# Shaping a minibinder around an arginine on a cupin

An arginine on a loop of a cupin type-2 domain-containing protein from Pseudomonadota was the landmark of this binding site. Arginine offers a partner both a positively charged tip and a long stalk to pack against, and a 65-residue helical minibinder started out gathered around this one. Every structure and outcome below came from computation, and none was measured in an assay.

Target sequence: MARHDFDPATAPPDGRPPAKERLFEGAAPWRGFVNGESLGGPVTILTYGNETPGEGPPLHVHPYDETFVVIEGRARFFVGRAVIDAGAGEVVMGPKGVPHRFENLGPGRLQTVDIHHSPRWIQTDL

Starting binder: SLREILILLYSAQFPDLPKEQVEKIVKGMSKKQQEKQLKTLIKYLDYLKKNDPESYEEVIKKIKQ

This is the structural model for those sequences.
Amino acid sequence: MARHDFDPATAPPDGRPPAKERLFEGAAPWRGFVNGESLGGPVTILTYGNETPGEGPPLHVHPYDETFVVIEGRARFFVGRAVIDAGAGEVVMGPKGVPHRFENLGPGRLQTVDIHHSPRWIQTDL
Amino acid sequence: SLREILILLYSAQFPDLPKEQVEKIVKGMSKKQQEKQLKTLIKYLDYLKKNDPESYEEVIKKIKQ
Repeated sequence: MARHDFDPATAPPDGRPPAKERLFEGAAPWRGFVNGESLGGPVTILTYGNETPGEGPPLHVHPYDETFVVIEGRARFFVGRAVIDAGAGEVVMGPKGVPHRFENLGPGRLQTVDIHHSPRWIQTDL
Repeated sequence: SLREILILLYSAQFPDLPKEQVEKIVKGMSKKQQEKQLKTLIKYLDYLKKNDPESYEEVIKKIKQ
């Protein structure tokens, strides 16, 4: 079992109230975002989708790690000099400082949830 | 040709892709996709030259082979 226990006294609450924000609405494909700071947390979440094989976000880089969860379809991820194909239910990680992009492999719709390890969306497009 | 340049750049930049897979990827591109992909590959090379010169030299070495 991969779960680890801890002493609760070592991580006392810091007074942040629970929060809720809307990530997307309407029919897929979804393209939305919620900054972590609006939730009071350390993670910003985006959704990305398209229905056109070969389409995807341009090459870019973050000063933090990004985790991609493929919800529907198949994607080809270019992470630095690595190429990773992933389908629904698979997870890819793009390390901080490493330029990356991905594209819809098809057939059909690609939908991802993209987790930025930062309370704010920070990005440099190349 | 543009296709031949793309196969060379892909192979050099993504060394874990087998040549047959690179050829399939490039063969499946429209001319418009080929032009877009070339620009993207060049942007990554420029990034490496500025920010990771050791990786840049590795890619350049493979291109010259």

That arginine, target R81, was hydrogen bonded to the backbone of binder A12 and Q13 and formed a salt bridge with binder E58. Nearby, binder F14 rested on target F78 and V83, while the binder's third helix ran past target L59, P99, R101 and L126. Each design was made from the best one so far, called the parent sequence.

## Design 1: Q37R + T40W + K43V + V59E

Given Q37R + T40W + K43V + V59E, the variant was expected to fall far short of the parent sequence in binding. Binder Q37 had hydrogen bonded to target R101, while T40 had touched target L59 and R101, K43 target L126, and V59 target R81. The variant could not be placed reliably. An arginine facing R101 may have been repelled, though four simultaneous mutations left the cause open.

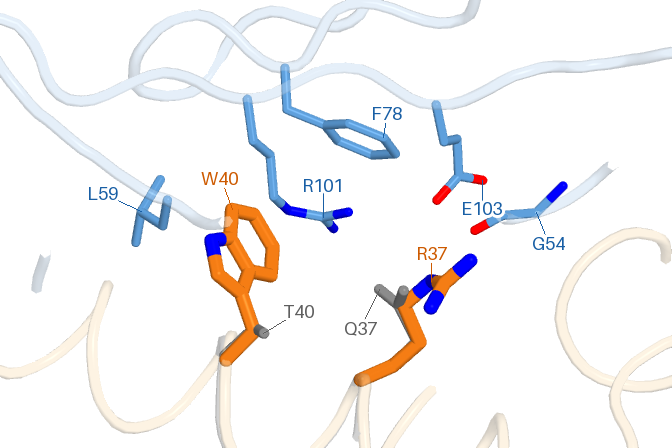
T40W and Q37R overlaid on the parent's pose near target L59, R101 and E103, with old side chains gray, new ones orange and target residues blue. Each close-up shows one of several predicted models, with close polar atoms joined by dashes; the description keeps to bonds found in a majority of the models.

## Design 2: Q13H + F14M + L17N + K62R

With Q13H + F14M + L17N + K62R, the binder ranked far below the parent sequence in predicted binding. In the loop after the binder's first helix, F14 had covered target F78, R81 and V83, with L17 also leaning on V83. No convincing complex emerged, perhaps because this greasy patch lost both an aromatic ring and a leucine as partners.

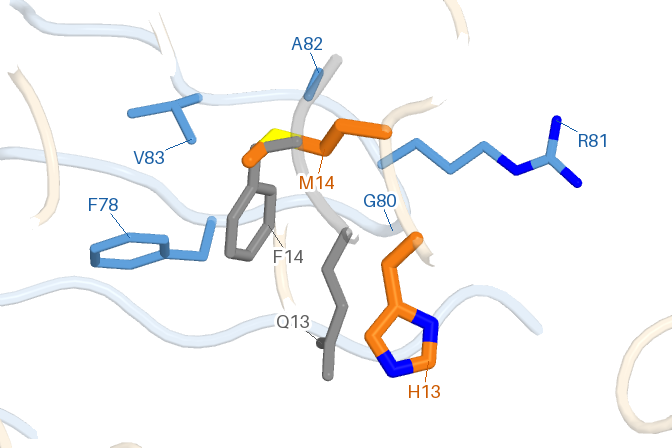
F14M and Q13H beside target F78, R81 and V83.

## Design 3: Q13R + F14L + I25V + Q37D

For Q13R + F14L + I25V + Q37D, the computed binding verdict was strongly unfavorable. The mutations removed the binder's F14 ring, added positive charge near target R81, and shortened the side chains that had reached target R76 and R101. The resulting pose was too uncertain to show which loss mattered.

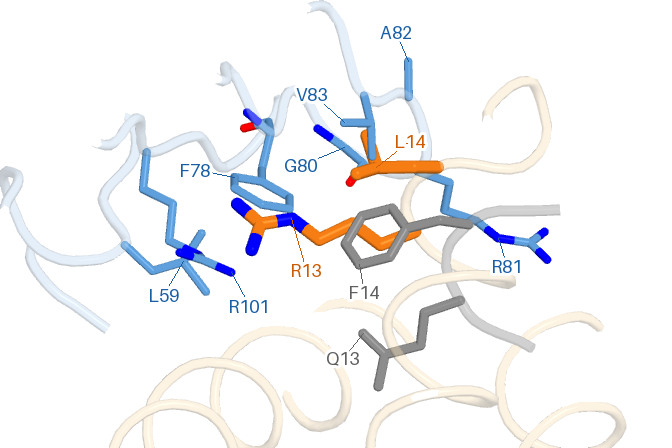
F14L and Q13R overlaid on the parent's pose near target F78, R81 and V83.

## Design 4: E58P

E58P was flagged by the prediction as probably looser than the parent sequence. On the binder's fourth helix, E58 had paired with target R81, which the proline only grazed. Losing that salt bridge was the simplest explanation, although proline can also distort a helix.

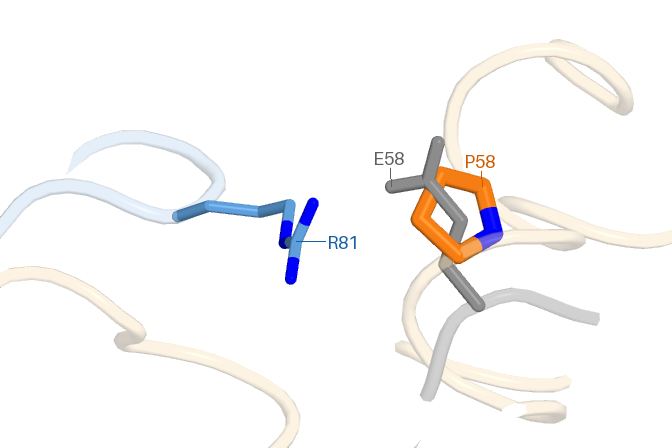
E58P beside target R81.

## Design 5: F14I + Y44V + Y47Q + E58D

Given F14I + Y44V + Y47Q + E58D, binding was expected to be much weaker than that of the parent sequence. Binder Y44 had nestled against target L59, G80, R81 and P99, and Y47 against target P99 and L126. With three aromatic rings gone, the variant had no dependable pose, plausibly because the smaller replacements covered too little surface.

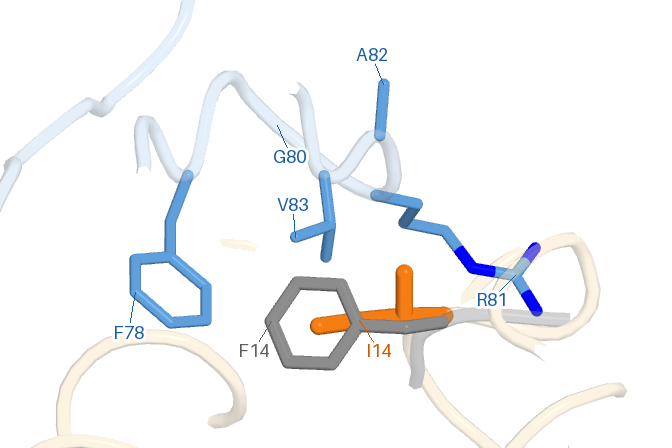
F14I overlaid on the parent's pose near target F78, R81 and V83.

## Design 6: Q13D + Y44L + Y47V + K62W

With Q13D + Y44L + Y47V + K62W, modelled binding ranked far below that of the parent sequence, and the binder's position became uncertain. Leucine and valine kept the third helix hydrophobic, but lacked the flat faces that had met target P99. Valine also could not reproduce the hydrogen bond from binder Y47 to the backbone of target G97.

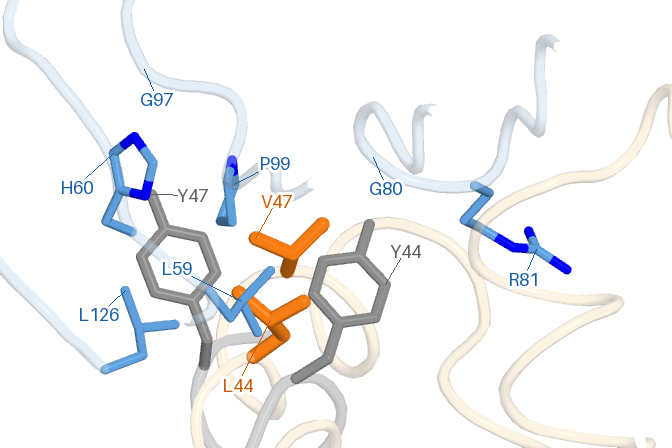
Y44L and Y47V overlaid on the parent's pose near target L59, G97, P99 and L126.

## Design 7: Q13R + L17F + Q37W + Y44L

For Q13R + L17F + Q37W + Y44L, the predicted verdict on binding was heavily unfavorable. Larger side chains replaced those facing target R81, V83 and R101, while the ring against target L59 and P99 was lost. Crowding may have contributed, but there was no trustworthy complex to confirm it.

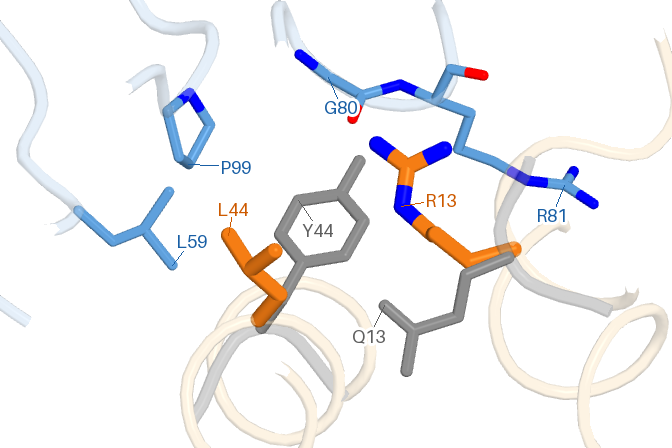
Y44L and Q13R overlaid on the parent's pose near target L59, R81 and P99.

## Design 8: Y47W

Y47W was flagged as probably tighter than the parent sequence in the prediction. Tryptophan gave up the hydrogen bond to the target's G97 backbone but stayed against target P99 and L126. Elsewhere, binder Q37 gained a hydrogen bond to target E103. Aromatic rings stack well on proline, so the broader ring may have been worth more than the lost bond. This design became the parent sequence.

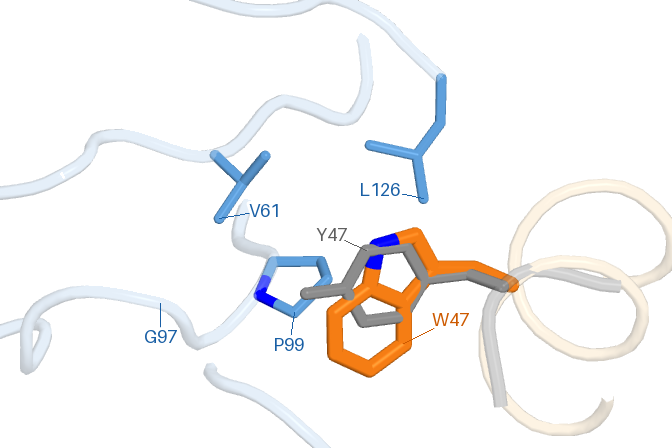
Y47W beside target G97, P99 and L126.

## Design 9: S30N

Given S30N, the variant was expected to roughly equal the parent sequence in binding. Neither serine nor asparagine made lasting contact with the target from this binder loop. The mutation was not kept.

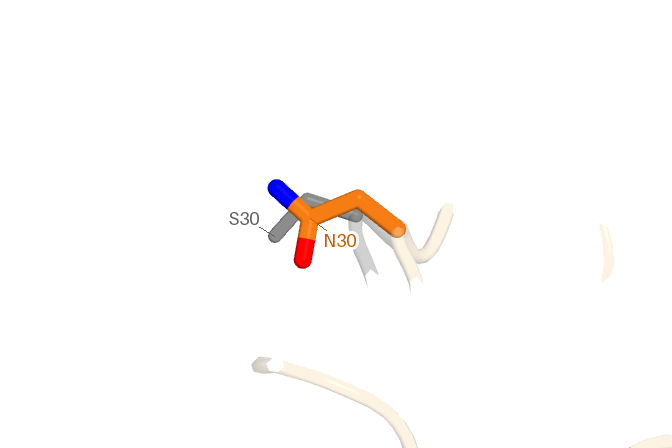
S30N, with no target residue close enough to draw.

## Design 10: Q21K

With Q21K, the binder ranked alongside the parent sequence in predicted binding. On the second helix, Q21 had only brushed target R76 and D85, whereas lysine formed a salt bridge with D85. Surface charge pairs often gain little over contact with water, which may explain the tie. The parent kept Q21.

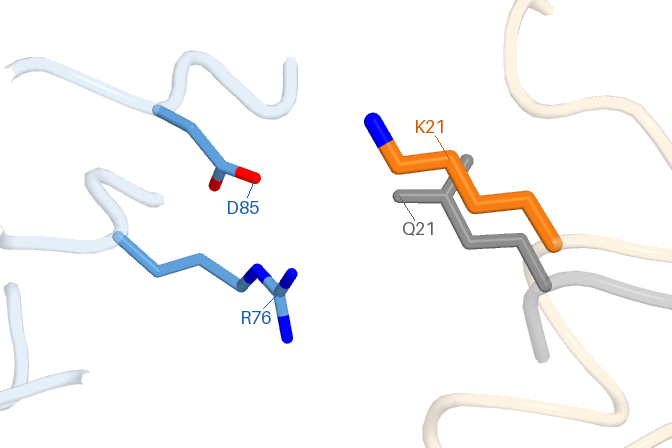
Q21K beside target R76 and D85.

## Design 11: Y44M

For Y44M, the computed binding verdict was sharply unfavorable. Replacing the ring that had spanned target L59, G80, R81 and P99 was enough to leave the binder without a reliable pose. In this sequence, a flexible methionine apparently could not stand in for tyrosine.

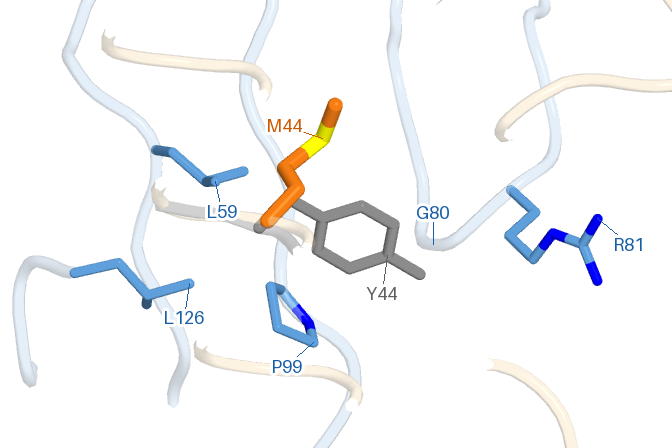
Y44M overlaid on the parent's pose near target L59, G80, R81 and P99.

## Design 12: Q13E + T40V + Y44F + W47Y

The prediction flagged Q13E + T40V + Y44F + W47Y as probably looser than the parent sequence. Binder E13 kept the backbone bond to target R81, and F44 kept the tyrosine's packing partners. V40 still touched target R101 but lost L59, while Y47 regained its bond to target G97. Undoing Y47W plausibly accounted for some of the decline.

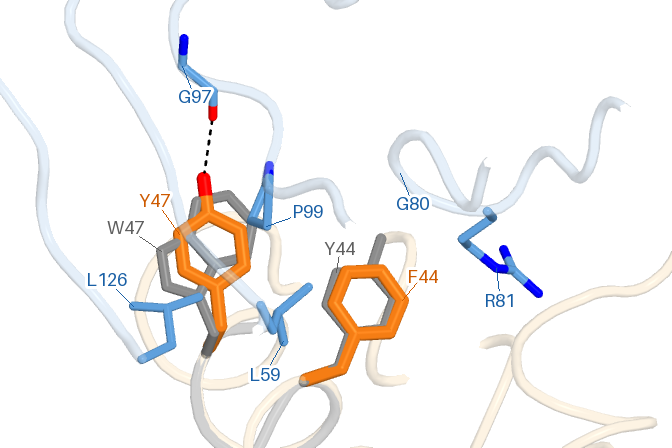
Y44F and W47Y beside target L59, G97, P99 and L126.

## Design 13: Y10M + L17A + Q37E + Y44M

Given Y10M + L17A + Q37E + Y44M, the variant was expected to surpass the parent sequence in binding. Binder E37 formed a salt bridge with target R101, replacing the glutamine's hydrogen bonds to R101 and E103. M44 lay against target L59, G80 and P99, though no longer R81. M10 and A17 largely withdrew from target F78 and V83, respectively, while binder F14 picked up target A82 and binder S55 reached R81.

Y44M had been very costly alone, so its effect evidently depended on the surrounding sequence. The new charge pair may have compensated, or smaller side chains may have let the binder settle differently, but no single mutation could take the credit. All four joined W47 in the new parent sequence.

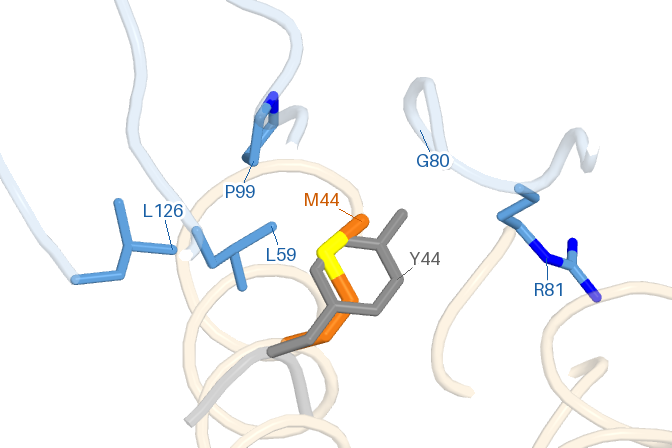
Y44M beside target L59, G80, R81 and P99.

## Design 14: F14E

With F14E, predicted binding ranked far below that of the parent sequence. Binder F14 had sat on target F78, R81, A82 and V83, and without it no credible pose remained. Even with an arginine nearby, this largely nonpolar patch seemed a poor place to bury a negative charge.

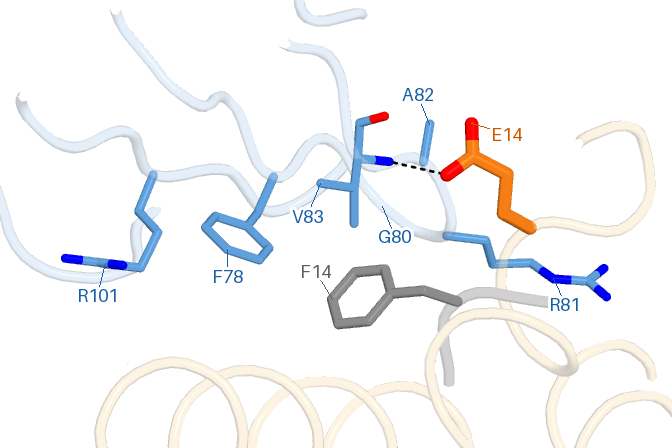
F14E beside target F78, R81, A82 and V83.

## Design 15: R3E

For R3E, the modelled binding verdict was neutral. This position on the binder's first helix had no consistent target contact with either charge, and R3 was retained.

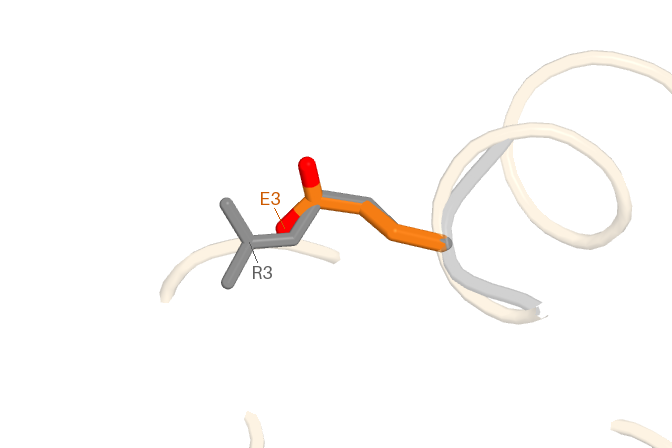
R3E, with no target residue within drawing range.

## Design 16: P15Q + E37A + W47F + E58K

P15Q + E37A + W47F + E58K was flagged as probably much looser than the parent sequence in the prediction. The salt bridges to target R101 and R81 disappeared, and the binder adopted a different pose. Binder residue 15 moved from target R81 to G97, and residue 47 left target P99 and L126 for P63, Y64, S118 and I122. Those new contacts reflected the relocation, and suggested that the lost acids had helped orient the binder.

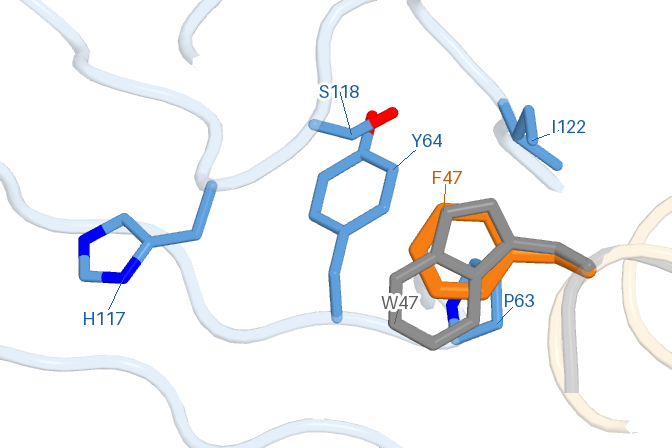
W47F near target P63, Y64, S118 and I122, with the old binder overlaid on the new pose.

## Design 17: V59N

Given V59N, the variant was expected to fall short of the parent sequence in binding. Both side chains only skimmed target R81, and the losses appeared elsewhere: binder A12 and Q13 lost their backbone bonds to R81, and M44 came away from target G80. The valine may have supported the binder's own packing, holding those residues in place.

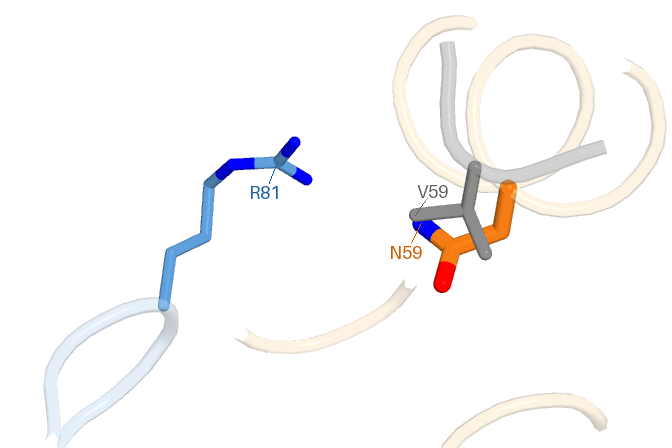
V59N beside target R81.

## Design 18: A17F + E37V + K43N + Q65K

With A17F + E37V + K43N + Q65K, the binder ranked far below the parent sequence in computed binding and had no well-defined placement. Valine could not keep the salt bridge to target R101, and asparagine may have been too short to reach the backbone of target L126 as K43 had. Added bulk near target V83 was another possible cause.

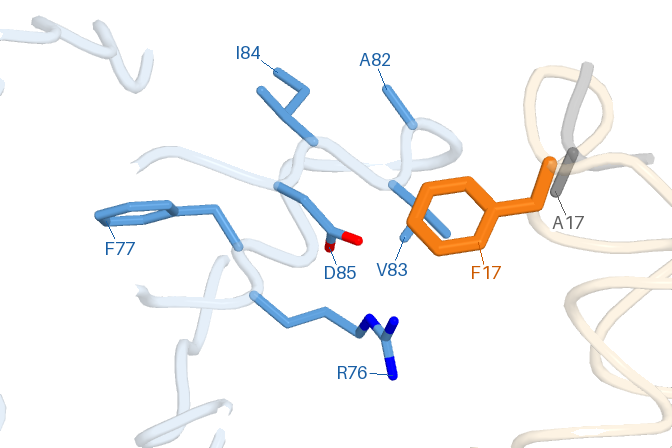
A17F overlaid on the parent's pose near target R76, V83 and D85.

## Design 19: Q13K + T40L + L41Q + S55Y

For Q13K + T40L + L41Q + S55Y, the predicted binding verdict was strongly unfavorable. The binder's small T40 had fitted against target L59 and R101, and its S55 against target R81. Larger residues may have crowded both spots, but the complex was too uncertain to explain the result.

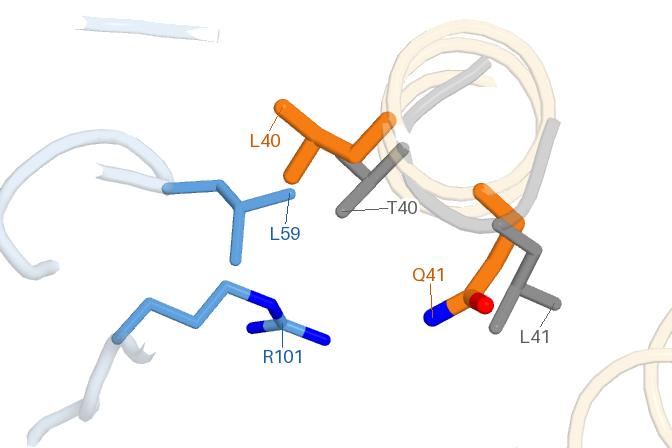
T40L and L41Q beside target L59 and R101.

## The final design

The best overall was design 13, carrying Y10M + L17A + Q37E + Y44M + Y47W relative to the start. It was predicted to bind far better than the starting binder, with a confidently modelled interface.

Final binder: SLREILILLMSAQFPDAPKEQVEKIVKGMSKKQQEKELKTLIKMLDWLKKNDPESYEEVIKKIKQ

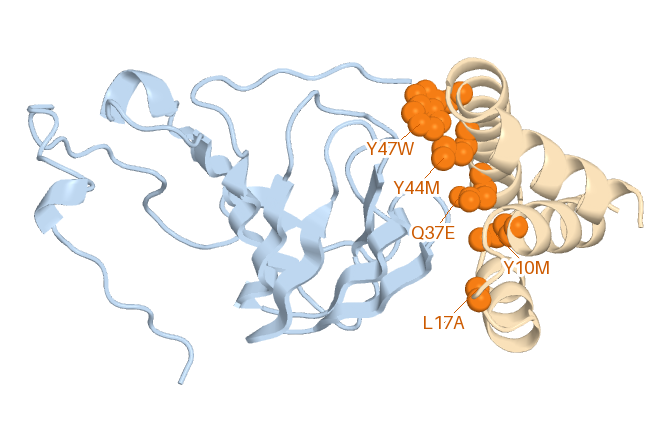
The whole final complex, with the target pale blue, the binder pale orange and side chains that differ from the start as orange spheres.

## What this target wants from a binder

The predictions favored surrounding target R81 with backbone hydrogen bonds from binder residues 12 and 13, packing from P15 and S55, and a glutamate at 58, apparently supported by a nonpolar V59. They also favored phenylalanine at binder position 14, over target F78, A82 and V83. Every design that replaced it fared far worse, though only F14E was tested alone.

Along the binder's third helix, tryptophan at 47 was preferred to tyrosine against target P99 and L126. The best combination also set a glutamate at 37 opposite target R101, a small threonine at 40 beside target L59, and a lysine at 43 reaching target L126. Binder position 44 supplied hydrophobic cover for target L59 and P99, with methionine favored only alongside its companion mutations.

The changes to avoid, according to the predictions, were a negative charge at binder position 14, proline at 58, asparagine at 59, and stripping several interface rings or both arginine-facing acids at once. Mutations at binder positions 3, 21 and 30 brought no expected gain, even when one added a salt bridge.